# Design review: a nanobody against an archaeal acylphosphatase

The nanobody covers a mixed surface on the acylphosphatase of a Micrarchaeota archaeon: a polar loop, the helix that follows it, a neighbouring strand and the C-terminal tail. This patch offers positive charges, aromatic side chains and exposed backbone. All structures here are computed, and each effect on binding comes from a calculated assessment of the interface rather than from a measurement.

Target sequence: MAFCAHLIAKGKVQGVNFRWYVQQTAKELGLTGWVKNLQDGTVEIFCESETEKEYRDFLGRVENGGQGRGPSAISVEEVKVVDFERDIPRKHDYFNIEY

Starting nanobody: EVQLVESGGGLVQTGGSLRLSCTASGSISIFEGMGWYRQVPGTQYELVAGINDDGNTLYEDSVKGRFTISRDNAKNTLYLQMNSLKPEDTGMYYCAGDEKVTNAASWGQGTQVTVSS

Folding the sequences together gives this model.
């Protein structure tokens, strides 16, 4: 069973290797899911974690992208939590950049 | 419309090497990021290796140190050098990328890699 979240990141997050940073961060923390550029210039993230601590660590690192973590061109202005659920079966085997 | 065509797959023994190529019908400089995905039918795609237009790379943990991704913009080709191949590397390998401006995705048809014991 997992903690699942659907996130939208806003800021300078496209064309600056933000999806790469998100994927690497997720893998370091043991999360599965995906990250995708949206046509409105934002980045959509779906993540699954075993524990709430892993999720909170992931969210914090994503929010702080470009502040000494990951590529310096990243500037995250806001990460909106669109949906959050607990006790959901993990559906993804990997954390992929989605196109 | 840019089309991607993979080649270089085949049957190889454990410990062997293959070099995959992904040739575009136009300039690959239009892509923000490109990558190689692999899949065994009925399973989920795995992003094996990626490279962005600045040359920064990423690798799945299981292939680090064995696989190398590279771009040749002059030849409009993306490469995956695969060394020390293992049976678990078996799968259909796809080249993919997204355009900087449109965010439109491009995918190849795939090339089969089979690693025998």
């Amino acid at each position: 069973m997992a903690f699942c979240a659907h996130l939208i990141a806003k800021g300078k997050v496209q064309g600056v290797n933000f999806r790469w940073y998100v994927q690497q961060t997720a893998k370091e923390l043991g999360l599965t899911g995906w990250v995708k550029n949206l046509q409105d210039g934002t980045v959509e993230i779906f993540c699954e974690s075993e524990t709430e601590k892993e999720y909170r660590d992931f969210l914090g690192r994503v929010e702080n992208g470009g502040q000494g973590r990951g590529p310096s061109a990243i500037s995250v202005e806001e990460v909106k939590v669109v949906d959050f659920e607990r006790d959901i079966p993990r559906k993804h085997d990997y954390f992929n950049i989605e196109y | 419309e840019v089309q991607l065509v993979e080649s270089g797959g085949g049957l190889v023994q454990t410990g062997g090497s293959l070099r995959l190529s992904c040739t575009a019908s136009g300039s690959i400089s239009i892509f923000e990021g490109m990558g190689w995905y692999r899949q065994v039918p009925g399973t989920q795609y795995e992003l094996v290796a990626g490279i962005n237009d600045d040359g920064n790379t990423l690798y799945e943990d299981s292939v680090k140190g064995r696989f190398t991704i590279s771009r040749d913009n002059a030849k409009n080709t993306l490469y995956l050098q695969m060394n020390s191949l293992k049976p678990e590397d078996t799968g259909m390998y796809y080249c993919a990328g997204d355009e900087k401006v449109t965010n439109a995705a491009s995918w190849g048809q795939g090339t089969q890699v089979t690693v025998s014991s």

Residues are numbered sequentially along each chain, not by an antibody scheme.

In the starting model, binder E32 and D98 form salt bridges with target R19, and binder E60 pairs with target K27. Binder L58 rests against target W20, while binder N52 and N103 hydrogen-bond to target N17 and Q14, respectively. Framework residues Y37, Q44, Y45 and L47 hydrogen-bond along the target's tail, whose last residue, Y99, lies among binder Y37, A96, D98 and A105. This design is the first lead, and each variant is built on and compared with the current lead.

## 1. M34R+G35P+D98F

Binder M34 and G35 in CDR1 graze target Y99, while D98 in CDR3 lies against that ring and pairs with target R19. With all three replaced, predicted affinity is far lower, and no reliable pose emerges. Phenylalanine cannot keep the salt bridge, and proline may distort the backbone, but their effects cannot be separated.

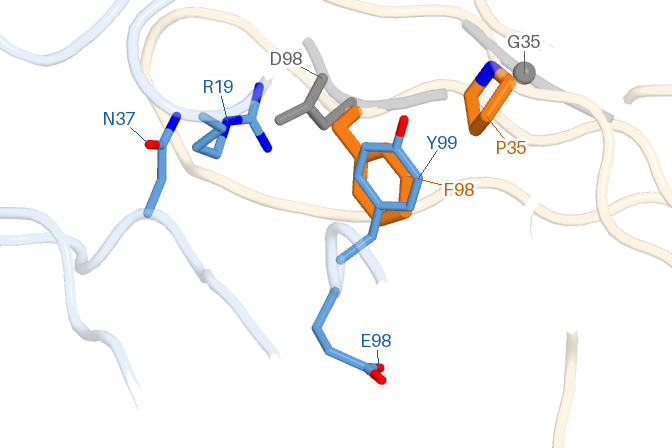
D98F and G35P are laid onto the earlier design's pose near target R19, N37 and Y99, with old side chains gray, new ones orange and target residues blue. These views use one predicted model apiece and draw its polar contacts as dashes; some don't hold up in repeat predictions, and the text doesn't count them.

## 2. N56H+Y59F+D98L

In CDR2, N56 lightly touches target N17 and Y59 brushes target K27; D98 is again the partner of target R19. The modelled interface deteriorates, so the starting design stays. The variant's placement is uncertain, but leucine offers the arginine no countercharge, a plausible cost.

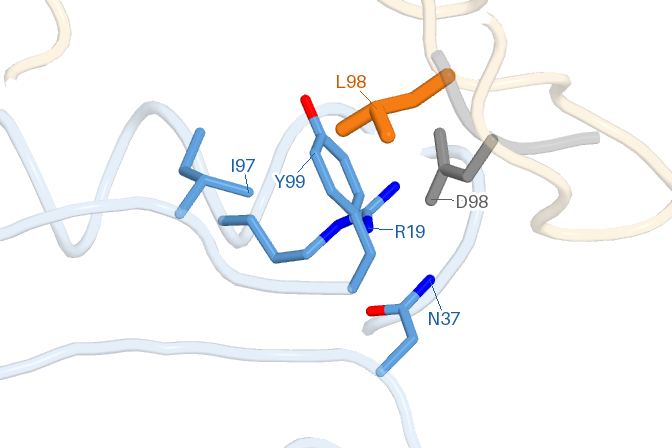
D98L is shown with target R19, N37, I97 and Y99.

## 3. E32H+G97V+D98Y

Binder E32 and D98 both pair with target R19, and E32 also hydrogen-bonds to the backbone of target G15. Binder G97 sits at the edge of target Y99. Predicted affinity decreases sharply, leaving no dependable pose. Removing both acids probably leaves R19 uncompensated, and valine may add crowding.

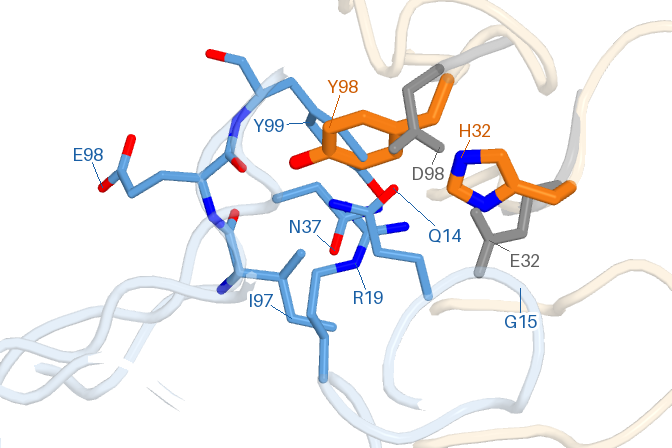
E32H and D98Y are overlaid on the earlier pose, near target G15, R19 and Y99.

## 4. L58Y+G97D+N103S

Binder L58 leans on target W20, G97 grazes target Y99, and N103 hydrogen-bonds to target Q14. This combination is expected to hurt badly. Its contacts cannot be assigned with confidence, though aspartate may put a charge in a tight space and serine may be too short to reach Q14.

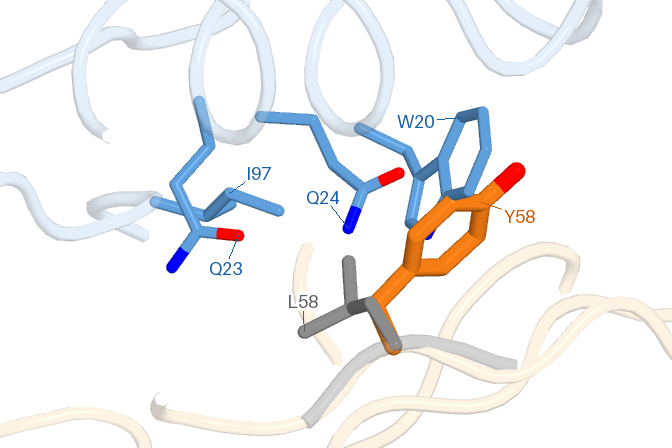
L58Y is placed on the earlier pose beside target W20, Q23, Q24 and I97.

## 5. D54E+T57S+G97A

Binder D54 and G97 have only marginal contact with target N17 and Y99, respectively, and T57 has no steady partner. Predicted affinity is much lower, and the binder finds no convincing position. The contacts do not explain so large a loss from such mild changes, although position 97 may lack room for even a methyl group.

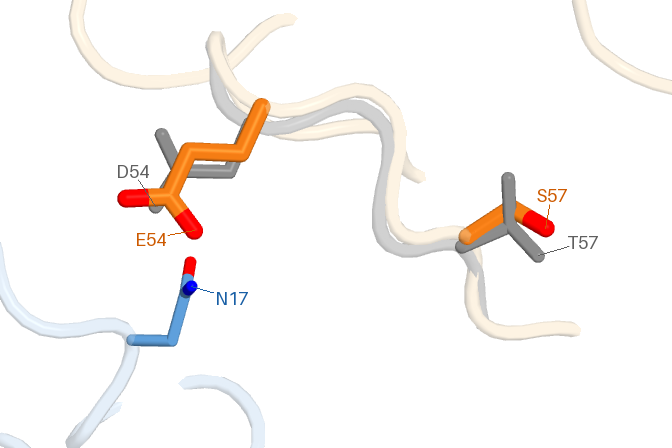
D54E and T57S are superimposed on the earlier pose with target N17.

## 6. D54L+N56D+D98E

Binder D54 and N56 both skim target N17, while D98 engages target R19 and Y99. The modelled interface improves, and this variant becomes the current lead.

Binder E98 keeps the salt bridge and the ring contact, and adds a hydrogen bond to target N37. L54 still only skims target N17, and D56 brushes target W20. Glutamate's extra methylene probably extends its reach while preserving the charge, though no variant isolates this mutation.

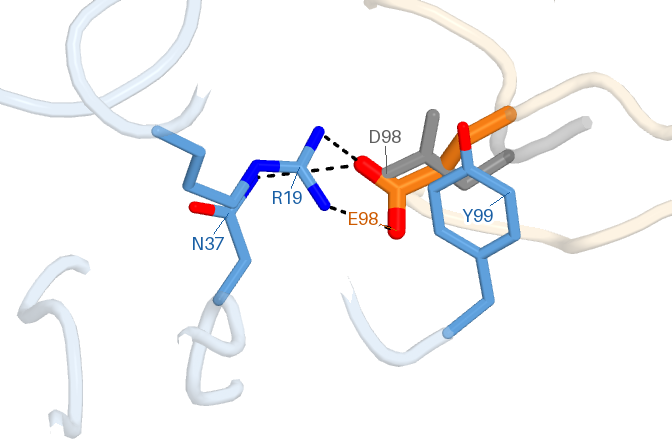
D98E is shown among target R19, N37 and Y99.

## 7. G50Y+A104S+A105P

G50 in CDR2 scarcely reaches target W20. In CDR3, A104 has no steady contact and A105 rests on target Y99. Predicted affinity increases, and all three mutations are carried forward.

Binder Y50 now packs against target W20 and I97, P105 stays on target Y99, and S104 remains without a partner. Elsewhere, binder L58 gains contact with target K27, while Q44 loses its packing against target D93 and Y94, as does A96 against target Y99. The tyrosine plausibly fills a hydrophobic gap between helix and tail, but proline may also contribute by stiffening CDR3.

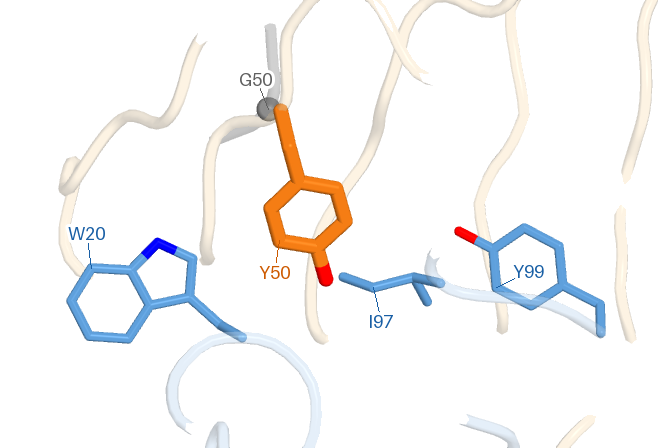
G50Y appears with target W20, I97 and Y99.

## 8. G33D+Y59F+A96L

Binder G33 has no stable contact, Y59 brushes target K27, and A96 now only grazes target Y99. The set is expected to reduce affinity greatly and gives no trustworthy pose. Leucine may crowd the space around Y99, or CDR1 may depend on the flexibility of glycine.

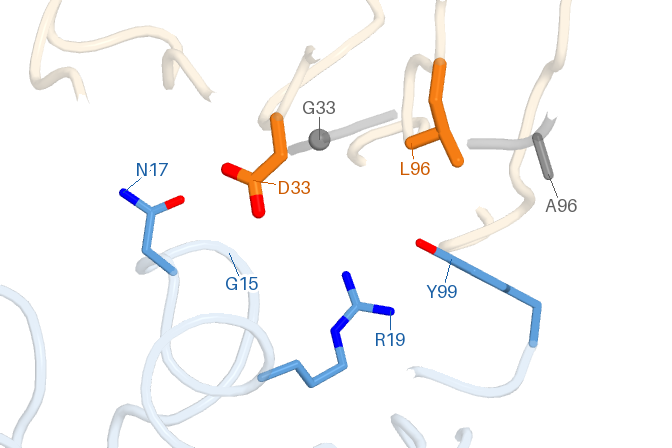
G33D and A96L are drawn with target G15, N17, R19 and Y99.

## 9. Y50G+L54D+L58N

Two mutations restore starting residues: binder Y50 lies against target W20 and I97, and L54 skims target N17. The third replaces L58, which now runs along target Q23, Q24 and K27. The modelled interface deteriorates severely, with no well-defined pose. Losing the ring and making position 58 polar probably strips away much of the packing on the helix.

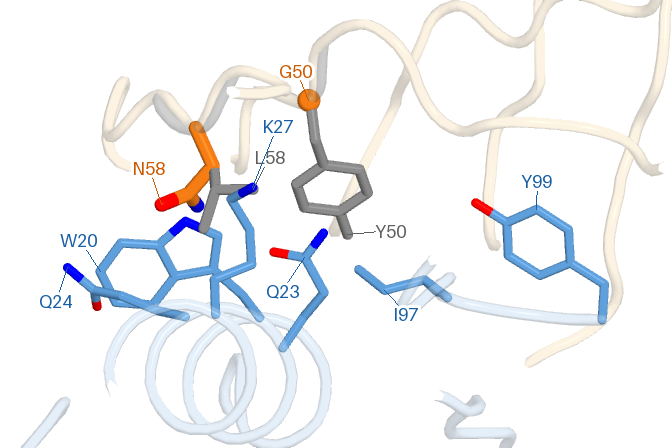
L58N and Y50G are laid onto the earlier pose near target W20, Q23, Q24, K27 and I97.

## 10. S29L

S29 in the binder's CDR1 makes no lasting contact with the target. With leucine there, predicted affinity is higher, and the mutation joins the current lead. L29 has no steady partner either, so the contacts do not explain the gain. An indirect effect on the loop's shape is possible.

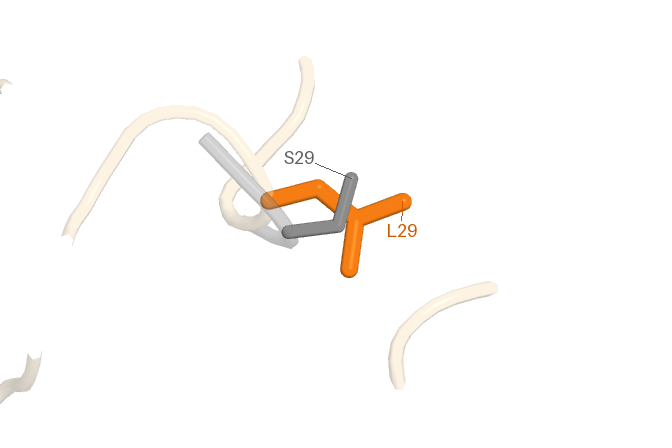
S29L is shown with no target residue close enough to draw.

## 11. G97L

Binder G97, next to the salt-bridging E98, makes only glancing contact with target Y99. This single mutation is expected to hurt greatly, and no credible pose results. Valine, aspartate and alanine here also accompanied large losses. Together these suggest that the site needs glycine, either for its small size or for the backbone angles it allows.

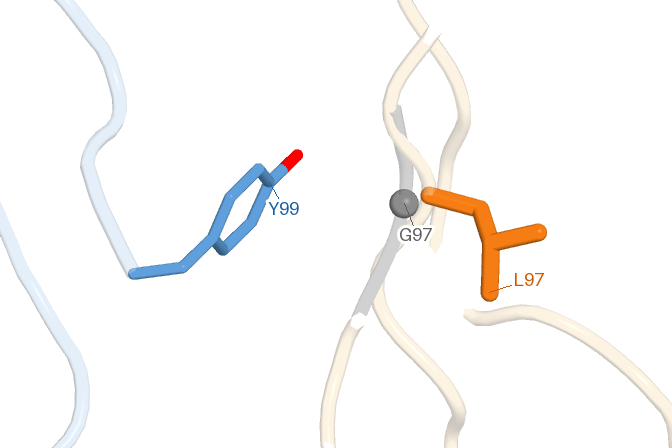
G97L is overlaid on the earlier pose beside target Y99.

## 12. Y59F

This mutation removes the hydroxyl from binder Y59, which lightly touches target K27. Predicted affinity is essentially unchanged, and the current lead keeps tyrosine. F59 touches K27 just as lightly, and binder D61 gains a salt bridge to that lysine without a net benefit. The hydroxyl seems dispensable, which points to the other mutations as the cause of the losses in variants 2 and 8.

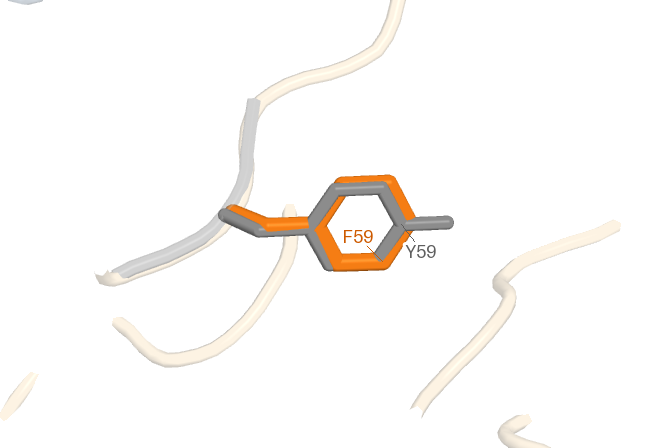
Y59F appears without target residues, as none is near enough to draw.

## 13. N103D

Binder N103 in CDR3 hydrogen-bonds to target Q14, and aspartate swaps its amide for a carboxylate of similar size. Predicted affinity decreases steeply.

D103 loses that bond and settles against target N37, while binder E98 gains packing with target R19. Aspartate's side chain cannot donate a hydrogen bond, and its charge may be unwelcome near binder E98. The position probably needs a neutral donor of suitable reach.

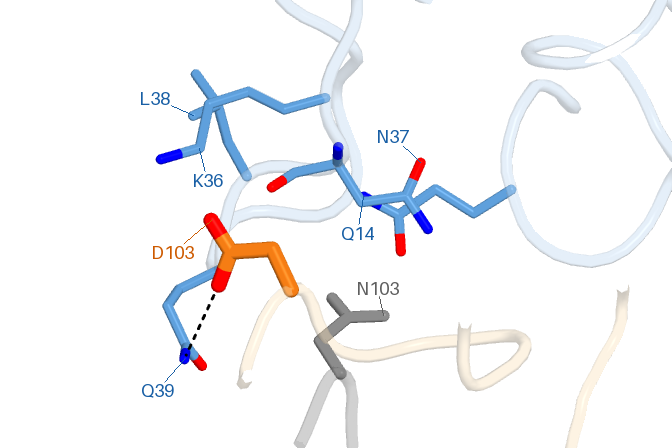
N103D is shown with target Q14, K36, N37, L38 and Q39.

## 14. E32D+L54P+L58I

Binder E32 now hydrogen-bonds to the backbone of target G15 and N17 as well as pairing with target R19. L54 skims target N17, and L58 covers target Q23, Q24 and K27. The modelled interface deteriorates greatly, and the pose is unresolved. A shorter acid may miss its partners, proline may bend CDR2, and isoleucine's branching may fit the helix poorly.

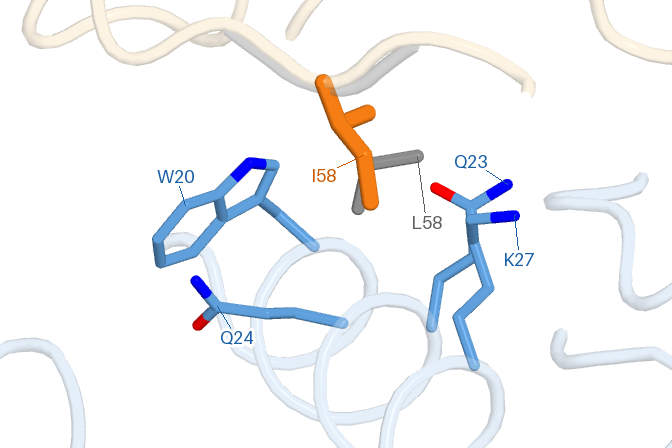
L58I is set on the earlier pose with target W20, Q23, Q24 and K27.

## 15. Y50D+D53N+L58Q

Binder Y50 contacts target W20 and I97, D53 hydrogen-bonds to target N17, and L58 lies along the target helix. Predicted affinity is far lower, with no secure placement. As in variant 9, hydrophobic packing is probably lost at both 50 and 58. The effect of D53N cannot be read separately.

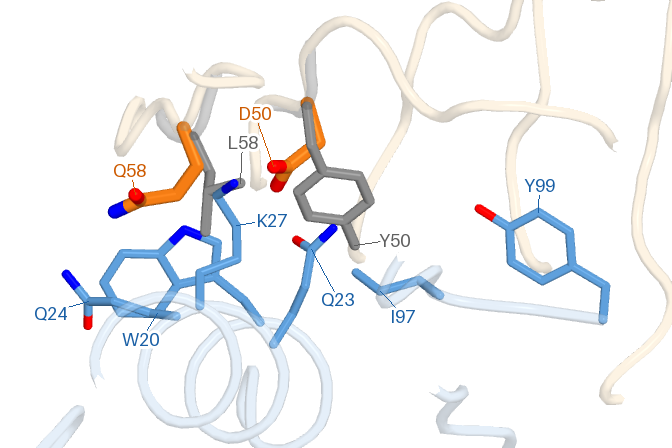
L58Q and Y50D are superimposed on the earlier pose near target W20, Q23, Q24, K27 and I97.

## 16. L58N+G97V+T102P

Binder L58 rests on the target helix, while G97 and T102 just reach target Y99 and Q39, respectively. These mutations are expected to reduce affinity drastically, and the new contacts remain undetermined. Given variant 11, losing G97 could be enough, so the result says little about the other two.

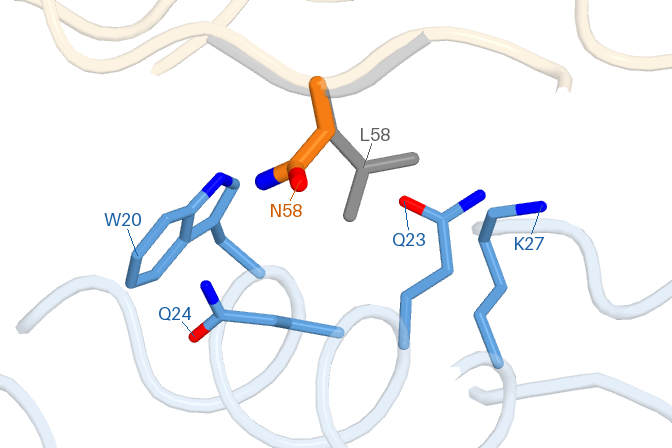
L58N is laid onto the earlier pose alongside target W20, Q23, Q24 and K27.

## 17. G33R+Y50M+N103T

Binder G33 now grazes target Y99, Y50 spans target W20 and I97, and N103 bonds to target Q14. Predicted affinity decreases by a wide margin, and the current lead stands. No reliable pose is available, but arginine may be repelled by target R19, methionine lacks a flat ring, and threonine may fall short of Q14.

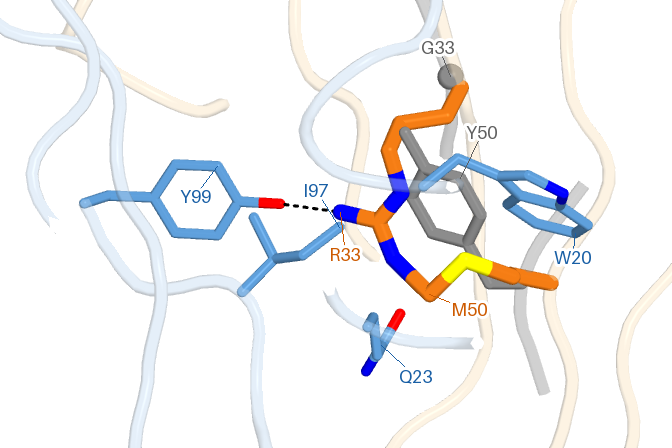
Y50M and G33R are drawn with target W20, Q23, I97 and Y99.

## The final design

The best design overall is variant 10, which differs from the start by S29L+G50Y+D54L+N56D+D98E+A104S+A105P. Its predicted affinity is far higher than that of the starting nanobody, although confidence in the modelled interface is only moderate.

Final sequence: EVQLVESGGGLVQTGGSLRLSCTASGSILIFEGMGWYRQVPGTQYELVAYINDLGDTLYEDSVKGRFTISRDNAKNTLYLQMNSLKPEDTGMYYCAGEEKVTNSPSWGQGTQVTVSS

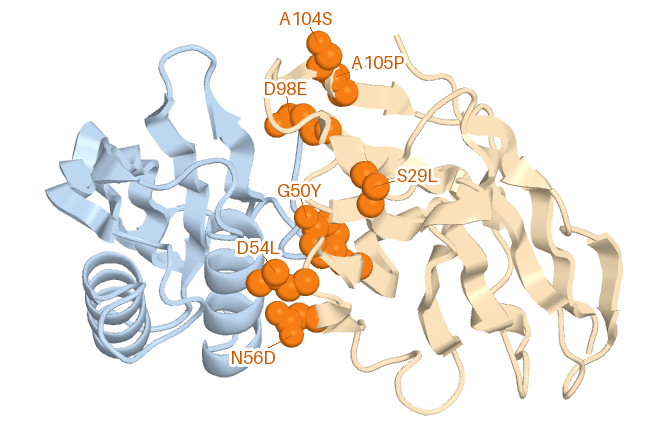
The whole final complex shows the target in pale blue and the binder in pale orange, with side chains that differ from the start as orange spheres.

## What this target wants from a binder

The predictions favor acidic side chains around target R19, with glutamate at binder positions 32 and 98. These also reach the target's loop backbone and N37, respectively. Target Q14 is best served by the neutral amide of binder N103, and target N17 takes a hydrogen bond from binder D53.

Along the target helix, the models favor an aromatic residue at binder position 50, spanning target W20 and I97, and leucine at 58, with binder E60 pairing with target K27. The preferences at 32, 50, 58 and 98 are inferred from combined mutations.

The target's tail is held by binder Y37 and Q44 through L47, partly through backbone hydrogen bonds; no variant tests these framework residues. Target Y99 nestles among binder Y37, E98, P105 and W107, and the predictions strongly favor glycine at neighbouring position 97 despite its slight contact.

The clearest things to avoid are a side chain at binder position 97 and aspartate at 103. With less certainty, the predictions also disfavor uncharged residues at 98, polar replacements at 58, loss of the ring at 50 and charged residues at 33.